# A nanobody against shikimate kinase

The target is shikimate kinase from Candidatus Pelagibacterales.

Target sequence: MNSNKNLVFLGMMGSGKSSIGAMVSKQLNIPFIDIDNLIEEHAGMTISEIFKVNGEAYFRNLEEKITIKSLKHKKVVVSLGGGSFINDKIRKDILKNHFSFWLDWDDLVLIKRIKGSKKRPLASNSTDLEIKAIINKRKKVYSKANFKINCNKLTKSEIVKTIIKTYGLN

Starting nanobody, numbered sequentially rather than by an antibody scheme: ELQLVESGGGLVQAGGSLTVSCAASGFPIETEIMHWSRQAPGKERELVATIQDDGITNYADTVKGRFTISRDNAKNTLYLQMNSLKPEDTAMYYCARISDYYPFFRYWGQGTQVTVSG

Predicted starting complex, target first:
């Protein structure tokens, strides 16, 4: 096991980054960092409020600072925020220094989960067409991750076992 | 400043054609997911068409085959060509940019009115 590299999870909302990340963290007995939660804790407000009050440029800068700081840890599990892997600086650091895992689901599975969620009303109130457009744009970036985990037809436990096996072989 | 300004609306007869445009400033339109939505009186805003950063387009079933979304990157302008217009196409037409960093958050223009008579 490489003691210096972090396990970094990325994927669309509804992909299970935080749930799967927490399970992997528990099974490997290493700390878990959820970037979205950390942003909200530091700002004292929700990401939606940050975006509305301070705007996109401020949010991007805050997300970058928090994510880069979090990646300086050793041997932790990190669940990325929505924009983190889009950022060239963050992505290059992850690809060079860490293990990145894309939790890949079929579009229809993601759409169903996003529409069923009460946590993000902007997303859940969007049309299937709008959600699909965003999923497609994100796939182009997420496909650069070190490992693509096909999550379809797997339980959370099976996904975790696949990740840990992949991590152990590298 | 991020701005979206729609223009080109007006009165048109059923069966006619109209192009509406959206001038964008503060960001390059070709790097974004852009879309047109419309709102008829007394109805909720509905998605009409999207264009992705790679040029892939999608349309609502109600306009497919009649409407075409496109962009001119040099003019930083989004277009919606509307053919075979029907009275039920009467609405305020809005262009929008979807944020990359907070997905589904939308920056809206003020809209341009399209009225289809007959």
């Amino acid at each position: 096991m490489n003691s210096n590299k972090n396990l970094v999870f990325l994927g669309m909302m509804g992909s299970g980054k935080s749930s799967i990340g927490a399970m992997v963290s528990k099974q490997l007995n290493i700390p878990f960092i959820d970037i979205d939660n950390l942003i909200e804790e530091h700002a004292g407000m929700t990401i939606s409020e940050i975006f509305k009050v301070n705007g996109e440029a401020y949010f991007r800068n805050l997300e970058e600072k928090i994510t880069i700081k979090s990646l300086k840890h050793k041997k932790v599990v990190v669940s990325l925020g929505g924009g983190s892997f889009i950022n060239d600086k963050i992505r290059k650091d992850i690809l060079k220094n860490h293990f990145s895992f894309w939790l890949d689901w079929d579009d229809l599975v993601l759409i169903k989960r996003i529409k069923g969620s009460k946590k993000r009303p902007l997303a859940s109130n969007s049309t299937d067409l709008e959600i699909k457009a965003i999923i497609n744009k994100r796939k182009k970036v997420y496909s650069k991750a070190n490992f693509k985990i096909n999550c379809n037809k797997l339980t959370k436990s099976e996904i975790v076992k696949t990740i840990i096996k992949t991590y152990g072989l590298n | 400043e991020l701005q979206l300004v729609e223009s080109g609306g007006g009165l048109v007869q059923a069966g006619g054609s109209l192009t509406v445009s959206c001038a964008a400033s503060g960001f390059p339109i070709e790097t974004e997911i852009m879309h047109w939505s419309r709102q008829a009186p007394g109805k909720e805003r509905e998605l009409v068409a999207t264009i992705q950063d790679d040029g892939i387009t999608n349309y609502a079933d109600t306009v497919k085959g009649r409407f075409t979304i496109s962009r001119d990157n040099a003019k930083n302008t989004l277009y919606l060509q509307m053919n075979s217009l029907k009275p039920e196409d009467t609405a305020m037409y809005y262009c929008a940019r979807i944020s990359d960093y907070y997905p589904f958050f939308r920056y809206w223009g003020q809209g341009t009115q399209v009225t289809v008579s007959g």

All structures and binding changes here are a computational model's predictions, not measurements.

## CDR3 around position 104, with CDR1

Engineered into the starting design, the CDR3 swaps P103D and F104W tighten predicted binding. The binder's P103 rests against target I134, whereas the aspartate lies along target R120 and L122 and hydrogen-bonds to the backbone of L122 and A123. The binder's F104 already sits in a largely hydrophobic pocket formed by target M13, L122, A123, S126, I131 and I134. The larger tryptophan gives up L122 but reaches M12 and I114.

Nearby, binder D100 gains a salt bridge to target R138, while binder Y102 loses touch with target S48. A fuller pocket and new polar anchors could both contribute. This mutant becomes the template, the best design so far, on which further swaps are made.

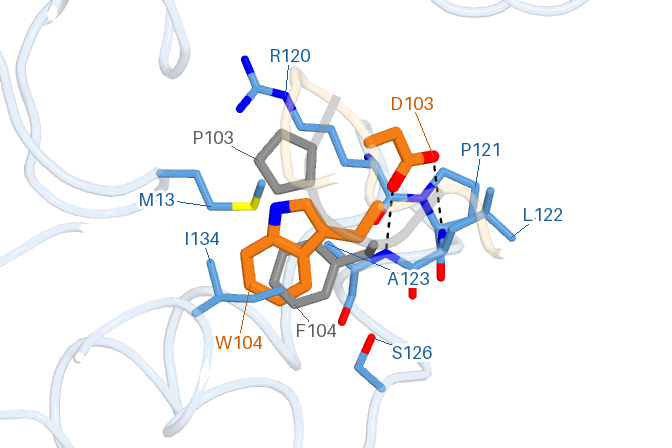
P103D and F104W near target M13, R120, L122, A123 and I134, with old side chains gray, new ones orange and target residues blue. Here and below, any dashes link polar atoms that lie close in one sampled model; some don't hold up in repeat predictions, and the text doesn't count them.

With E30S in CDR1 and F105Y in CDR3, modelled binding is better than the template's. Binder position 30 has no stable target contact before or after, and either ring at 105 lies against target F51 and L122. A salt bridge between binder E32 and target K137 actually disappears, so the contacts don't explain the gain. Both swaps join the template.

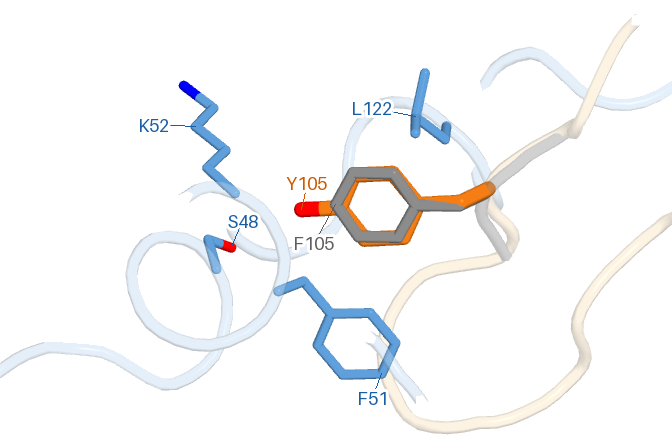
F105Y beside target S48, F51, K52 and L122.

The D103S, W104F mutant is predicted to perform far worse than the template. Serine makes no lasting contact where the aspartate holds the backbone of target L122 and A123, and phenylalanine loses target M12 and S126. Binder D100 also loses its salt bridge to target R138, which suggests that residues 103 and 104 help seat the neighbouring stretch of CDR3. The template stands.

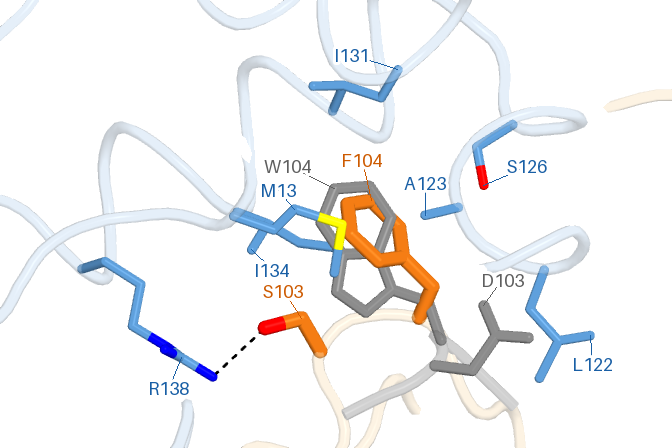
D103S and W104F with target M13, L122, A123, S126, I134 and R138.

Pairing W104F with Y105F gives a worse predicted binder than the template, and neither swap is kept. The smaller ring at 104 no longer reaches target M12, I114 or S126. Position 105 keeps its partners, and binder E32 regains its salt bridge to target K137. An underfilled pocket is a plausible cost. The drop is smaller than when W104F accompanies D103S, hinting that the aspartate matters in its own right.

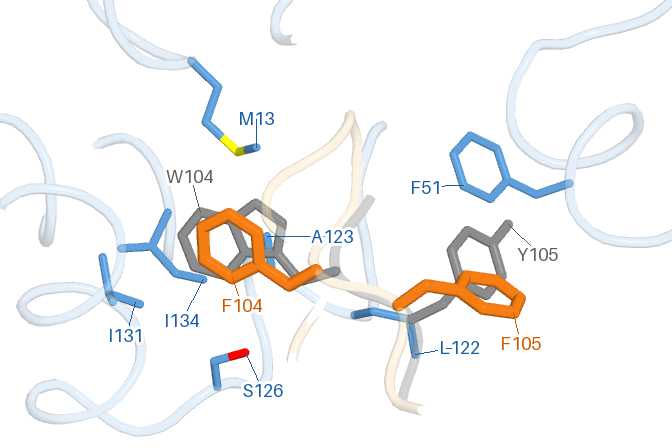
W104F and Y105F among target M13, F51, L122, S126 and I134.

## CDR3 from position 98 onward, with CDR1 and CDR2

In the model, the D53Y, I98R, Y105T mutant underperforms the template by a wide margin and is set aside. In the template, D53 of CDR2 forms a salt bridge with target K140, I98 touches target E130, and Y105 covers target F51 and L122. The swaps remove a complementary charge, replace a hydrophobic side chain with a long cation and take away an aromatic ring. The mutant cannot be placed reliably on the target, so these are only candidate causes.

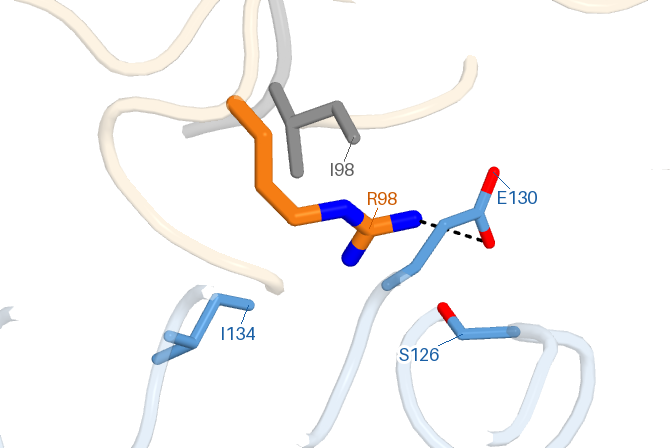
I98R near target S126, E130 and I134.

The S99R, D100L mutant loses a great deal of predicted affinity and is dropped. The template's S99 hydrogen-bonds to target E56, and its D100 pairs with both K137 and R138 on a target helix. Leucine cannot form those salt bridges, and arginine may be too bulky for the serine's place despite the acid nearby. With no dependable bound structure, this remains an inference.

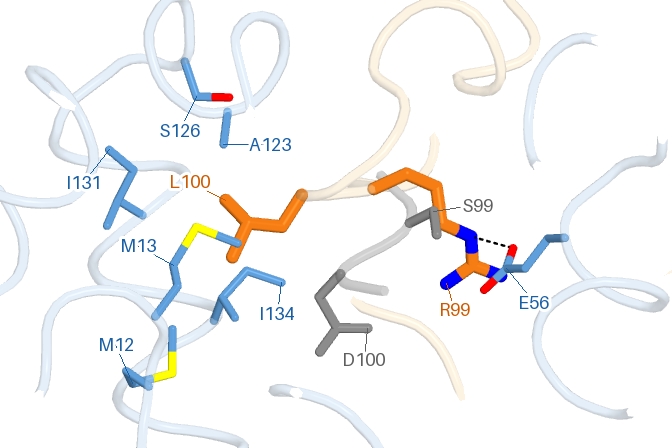
S99R and D100L with target M12, M13, E56 and I134.

Introducing I98H and Y102M sharply loosens computed binding, so the template is unchanged. Its Y102 lies against target I47, F51 and R120, with a backbone hydrogen bond to R120. Methionine is hydrophobic but lacks the flat face that may suit these neighbours, while histidine puts a polar ring where I98 meets target E130. How the mutant would sit is uncertain.

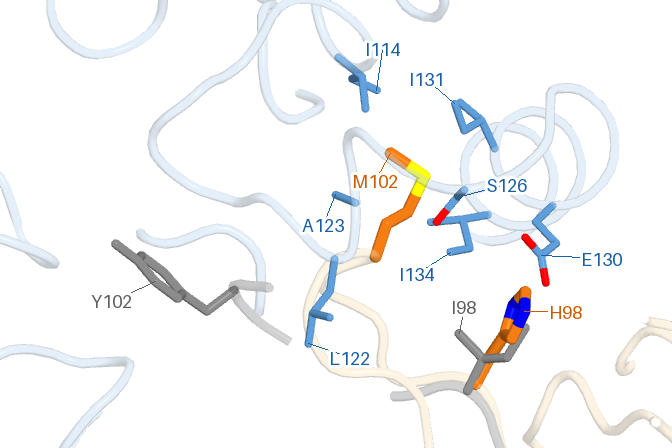
I98H and Y102M overlaid on the template's pose, with target L122, A123, E130 and I134.

After T31W, D103V and W104V, binding is expected to be far worse than the template's, and none is retained. Binder T31 holds target K137 through its own backbone, a bond that tryptophan could in principle keep. The valines look more costly, since they offer neither D103's side-chain hydrogen bonds nor W104's reach into the pocket. No trustworthy pose emerges to check that reading.

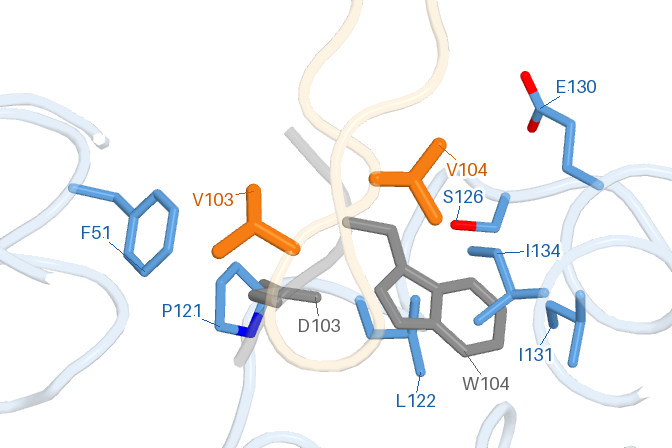
D103V and W104V with target P121, L122, S126, I131 and I134.

The N58V, D103Y mutant fares far worse than the template in the prediction and is also discarded. In the template, N58 of CDR2 leans on target L129, and D103 fits against the target backbone at L122 and A123. A bulky, neutral tyrosine probably cannot mimic that compact carboxylate. The binding mode is unresolved, however, and N58V may share the cost.

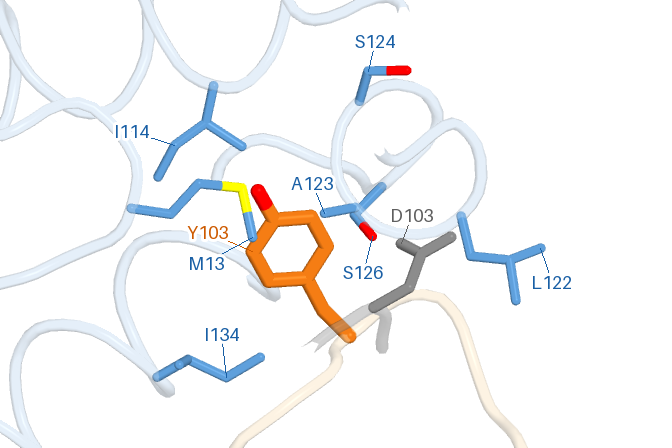
D103Y superimposed on the template's pose, near target M13, L122, A123 and S126.

Y102Q with R106K makes a much poorer predicted binder than the template, which stays as it is. Glutamine removes the ring that meets target I47, F51 and R120. Binder R106 engages the target's L122 backbone, S126 and E130 all at once. Lysine preserves the charge, but its single amino group may not span that network as a guanidinium can. The mutant's own contacts cannot be assigned with confidence.

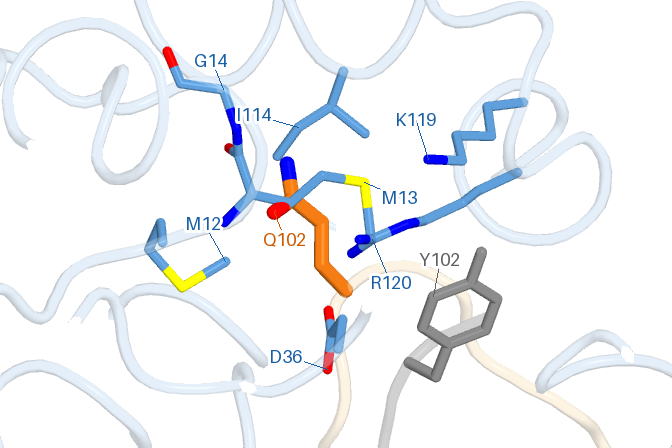
Y102Q placed on the template's pose, with target M13, D36, K119 and R120.

Computed binding of the Q52V, I98H mutant falls far short of the template's, and both swaps are left behind. Valine still touches target A133 and histidine still touches target E130, so the contacts leave the loss unexplained. I98H has now appeared in two much weaker predictions, though always with another swap.

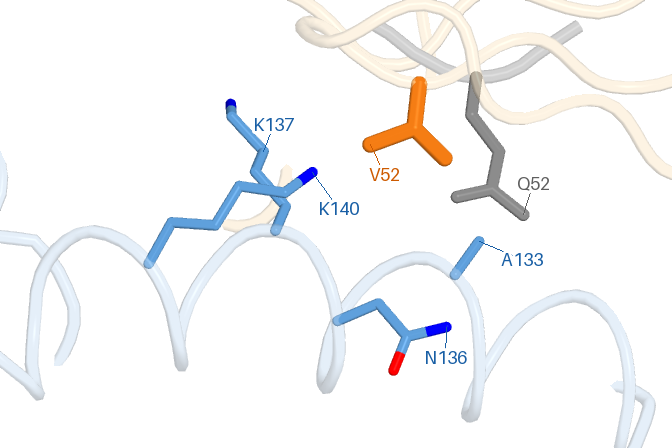
Q52V beside target A133, N136, K137 and K140.

The D53K, D100E mutant suffers a large loss of modelled affinity and is not carried forward. D53K puts a positive charge where the template's aspartate faces target K137 and K140, which should be repulsive. D100E keeps its charge, but the extra methylene could misalign the salt bridges to target K137 and R138. Both ideas rest on the template's geometry, since the mutant has no reliable placement.

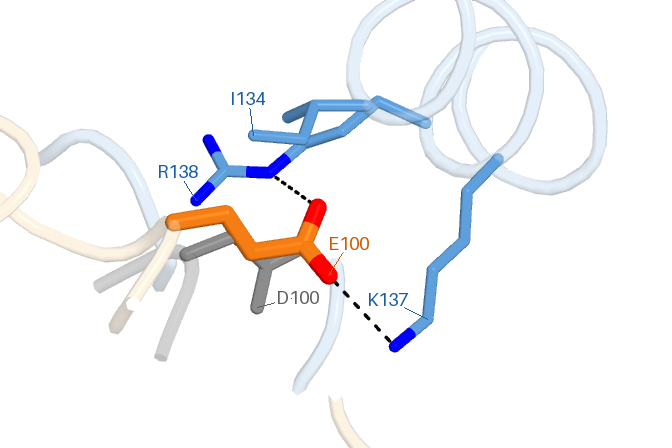
D100E near target I134, K137 and R138.

Built into the template, D100E and D103H greatly weaken predicted binding, so both aspartates stay. The acid facing target K137 and R138 is again lengthened, and a mostly neutral ring replaces the carboxylate that binds the backbone of target L122 and A123. The model settles on no convincing complex. These sites may need a short acid, although neither swap is tested alone.

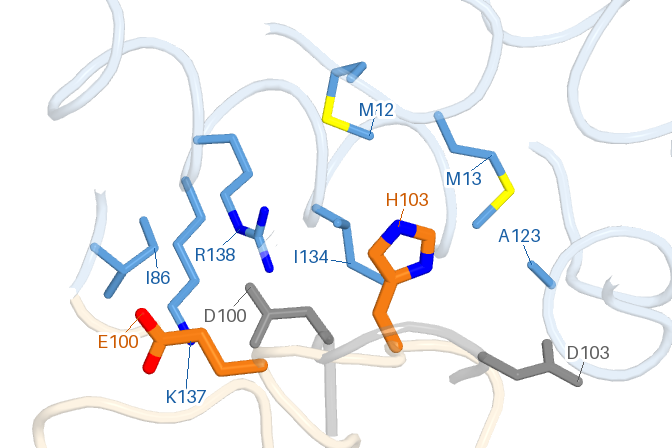
D100E and D103H laid onto the template's pose, with target A123, I134, K137 and R138.

With I98L, Y102S and W104F, predicted binding is far worse than the template's, and the mutant is set aside. Leucine keeps target E130 and adds I134, but serine only grazes target F51, losing I47 and R120. Phenylalanine again misses target M12, I114 and S126.

The changes spread: binder D100 loses its salt bridge to target R138, and binder D103 its hydrogen bond to the target's L122 backbone. New links from binder D103 to target S48 and binder E32 to target K137 evidently don't compensate. Shrinking both aromatics probably unsettles the loop.

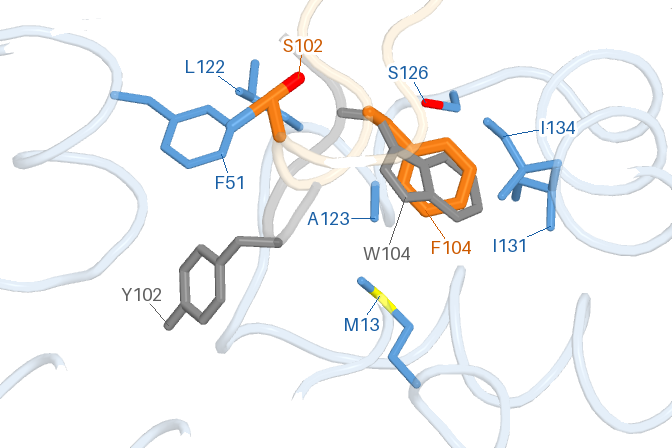
Y102S and W104F among target M13, F51, L122, S126 and I134.

The Q52E, N58G, I98L mutant is predicted to perform better than the template, and all three swaps are kept. In CDR2, E52 retains the contact with target A133 and adds a hydrogen bond to target N136, while G58 all but lets go of target L129. In CDR3, L98 again reaches target I134 as well as E130, now with Y102 and W104 intact. The added hydrogen bond and packing are plausible gains, but no single swap can take the credit.

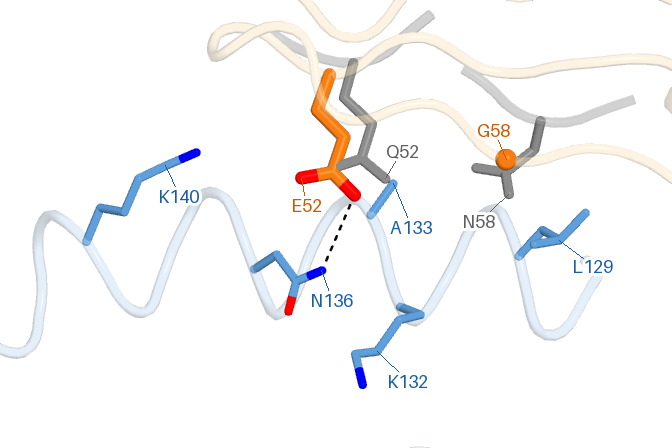
Q52E and N58G along target L129, K132, A133, N136 and K140.

## The whole interface

The best design carries E30S, Q52E, N58G, I98L, P103D, F104W and F105Y. It is predicted to bind far better than the starting nanobody, and its interface is modelled with confidence.

Final sequence: ELQLVESGGGLVQAGGSLTVSCAASGFPISTEIMHWSRQAPGKERELVATIEDDGITGYADTVKGRFTISRDNAKNTLYLQMNSLKPEDTAMYYCARLSDYYDWYRYWGQGTQVTVSG

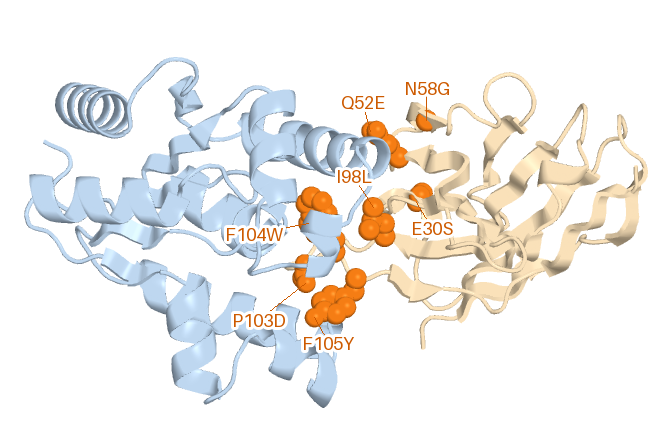
The final complex, with the target pale blue, the binder pale orange and side chains that differ from the start as orange spheres.

The predictions favor an interface carried mainly by CDR3. Tryptophan at 104 fills the pocket around target M12, M13, I114 and I134, and tyrosines at 102 and 105 both lie against target F51. Short acids suit 100, opposite target K137 and R138, and 103, against the backbone of target L122 and A123. Leucine fits at 98, arginine at 106 ties into target S126 and E130, and binder R97, S99 and Y107 hold target E56. In CDR2, the favored design has glutamate at 52 for target N136 and aspartates at 53 and 54 for target K140.

Because the swaps come in groups, each preference is an inference. Taken together, the predictions argue against shrinking the CDR3 aromatics, replacing or lengthening the aspartates at 100 and 103, putting histidine or arginine at 98, and facing the target's lysines with a positive charge.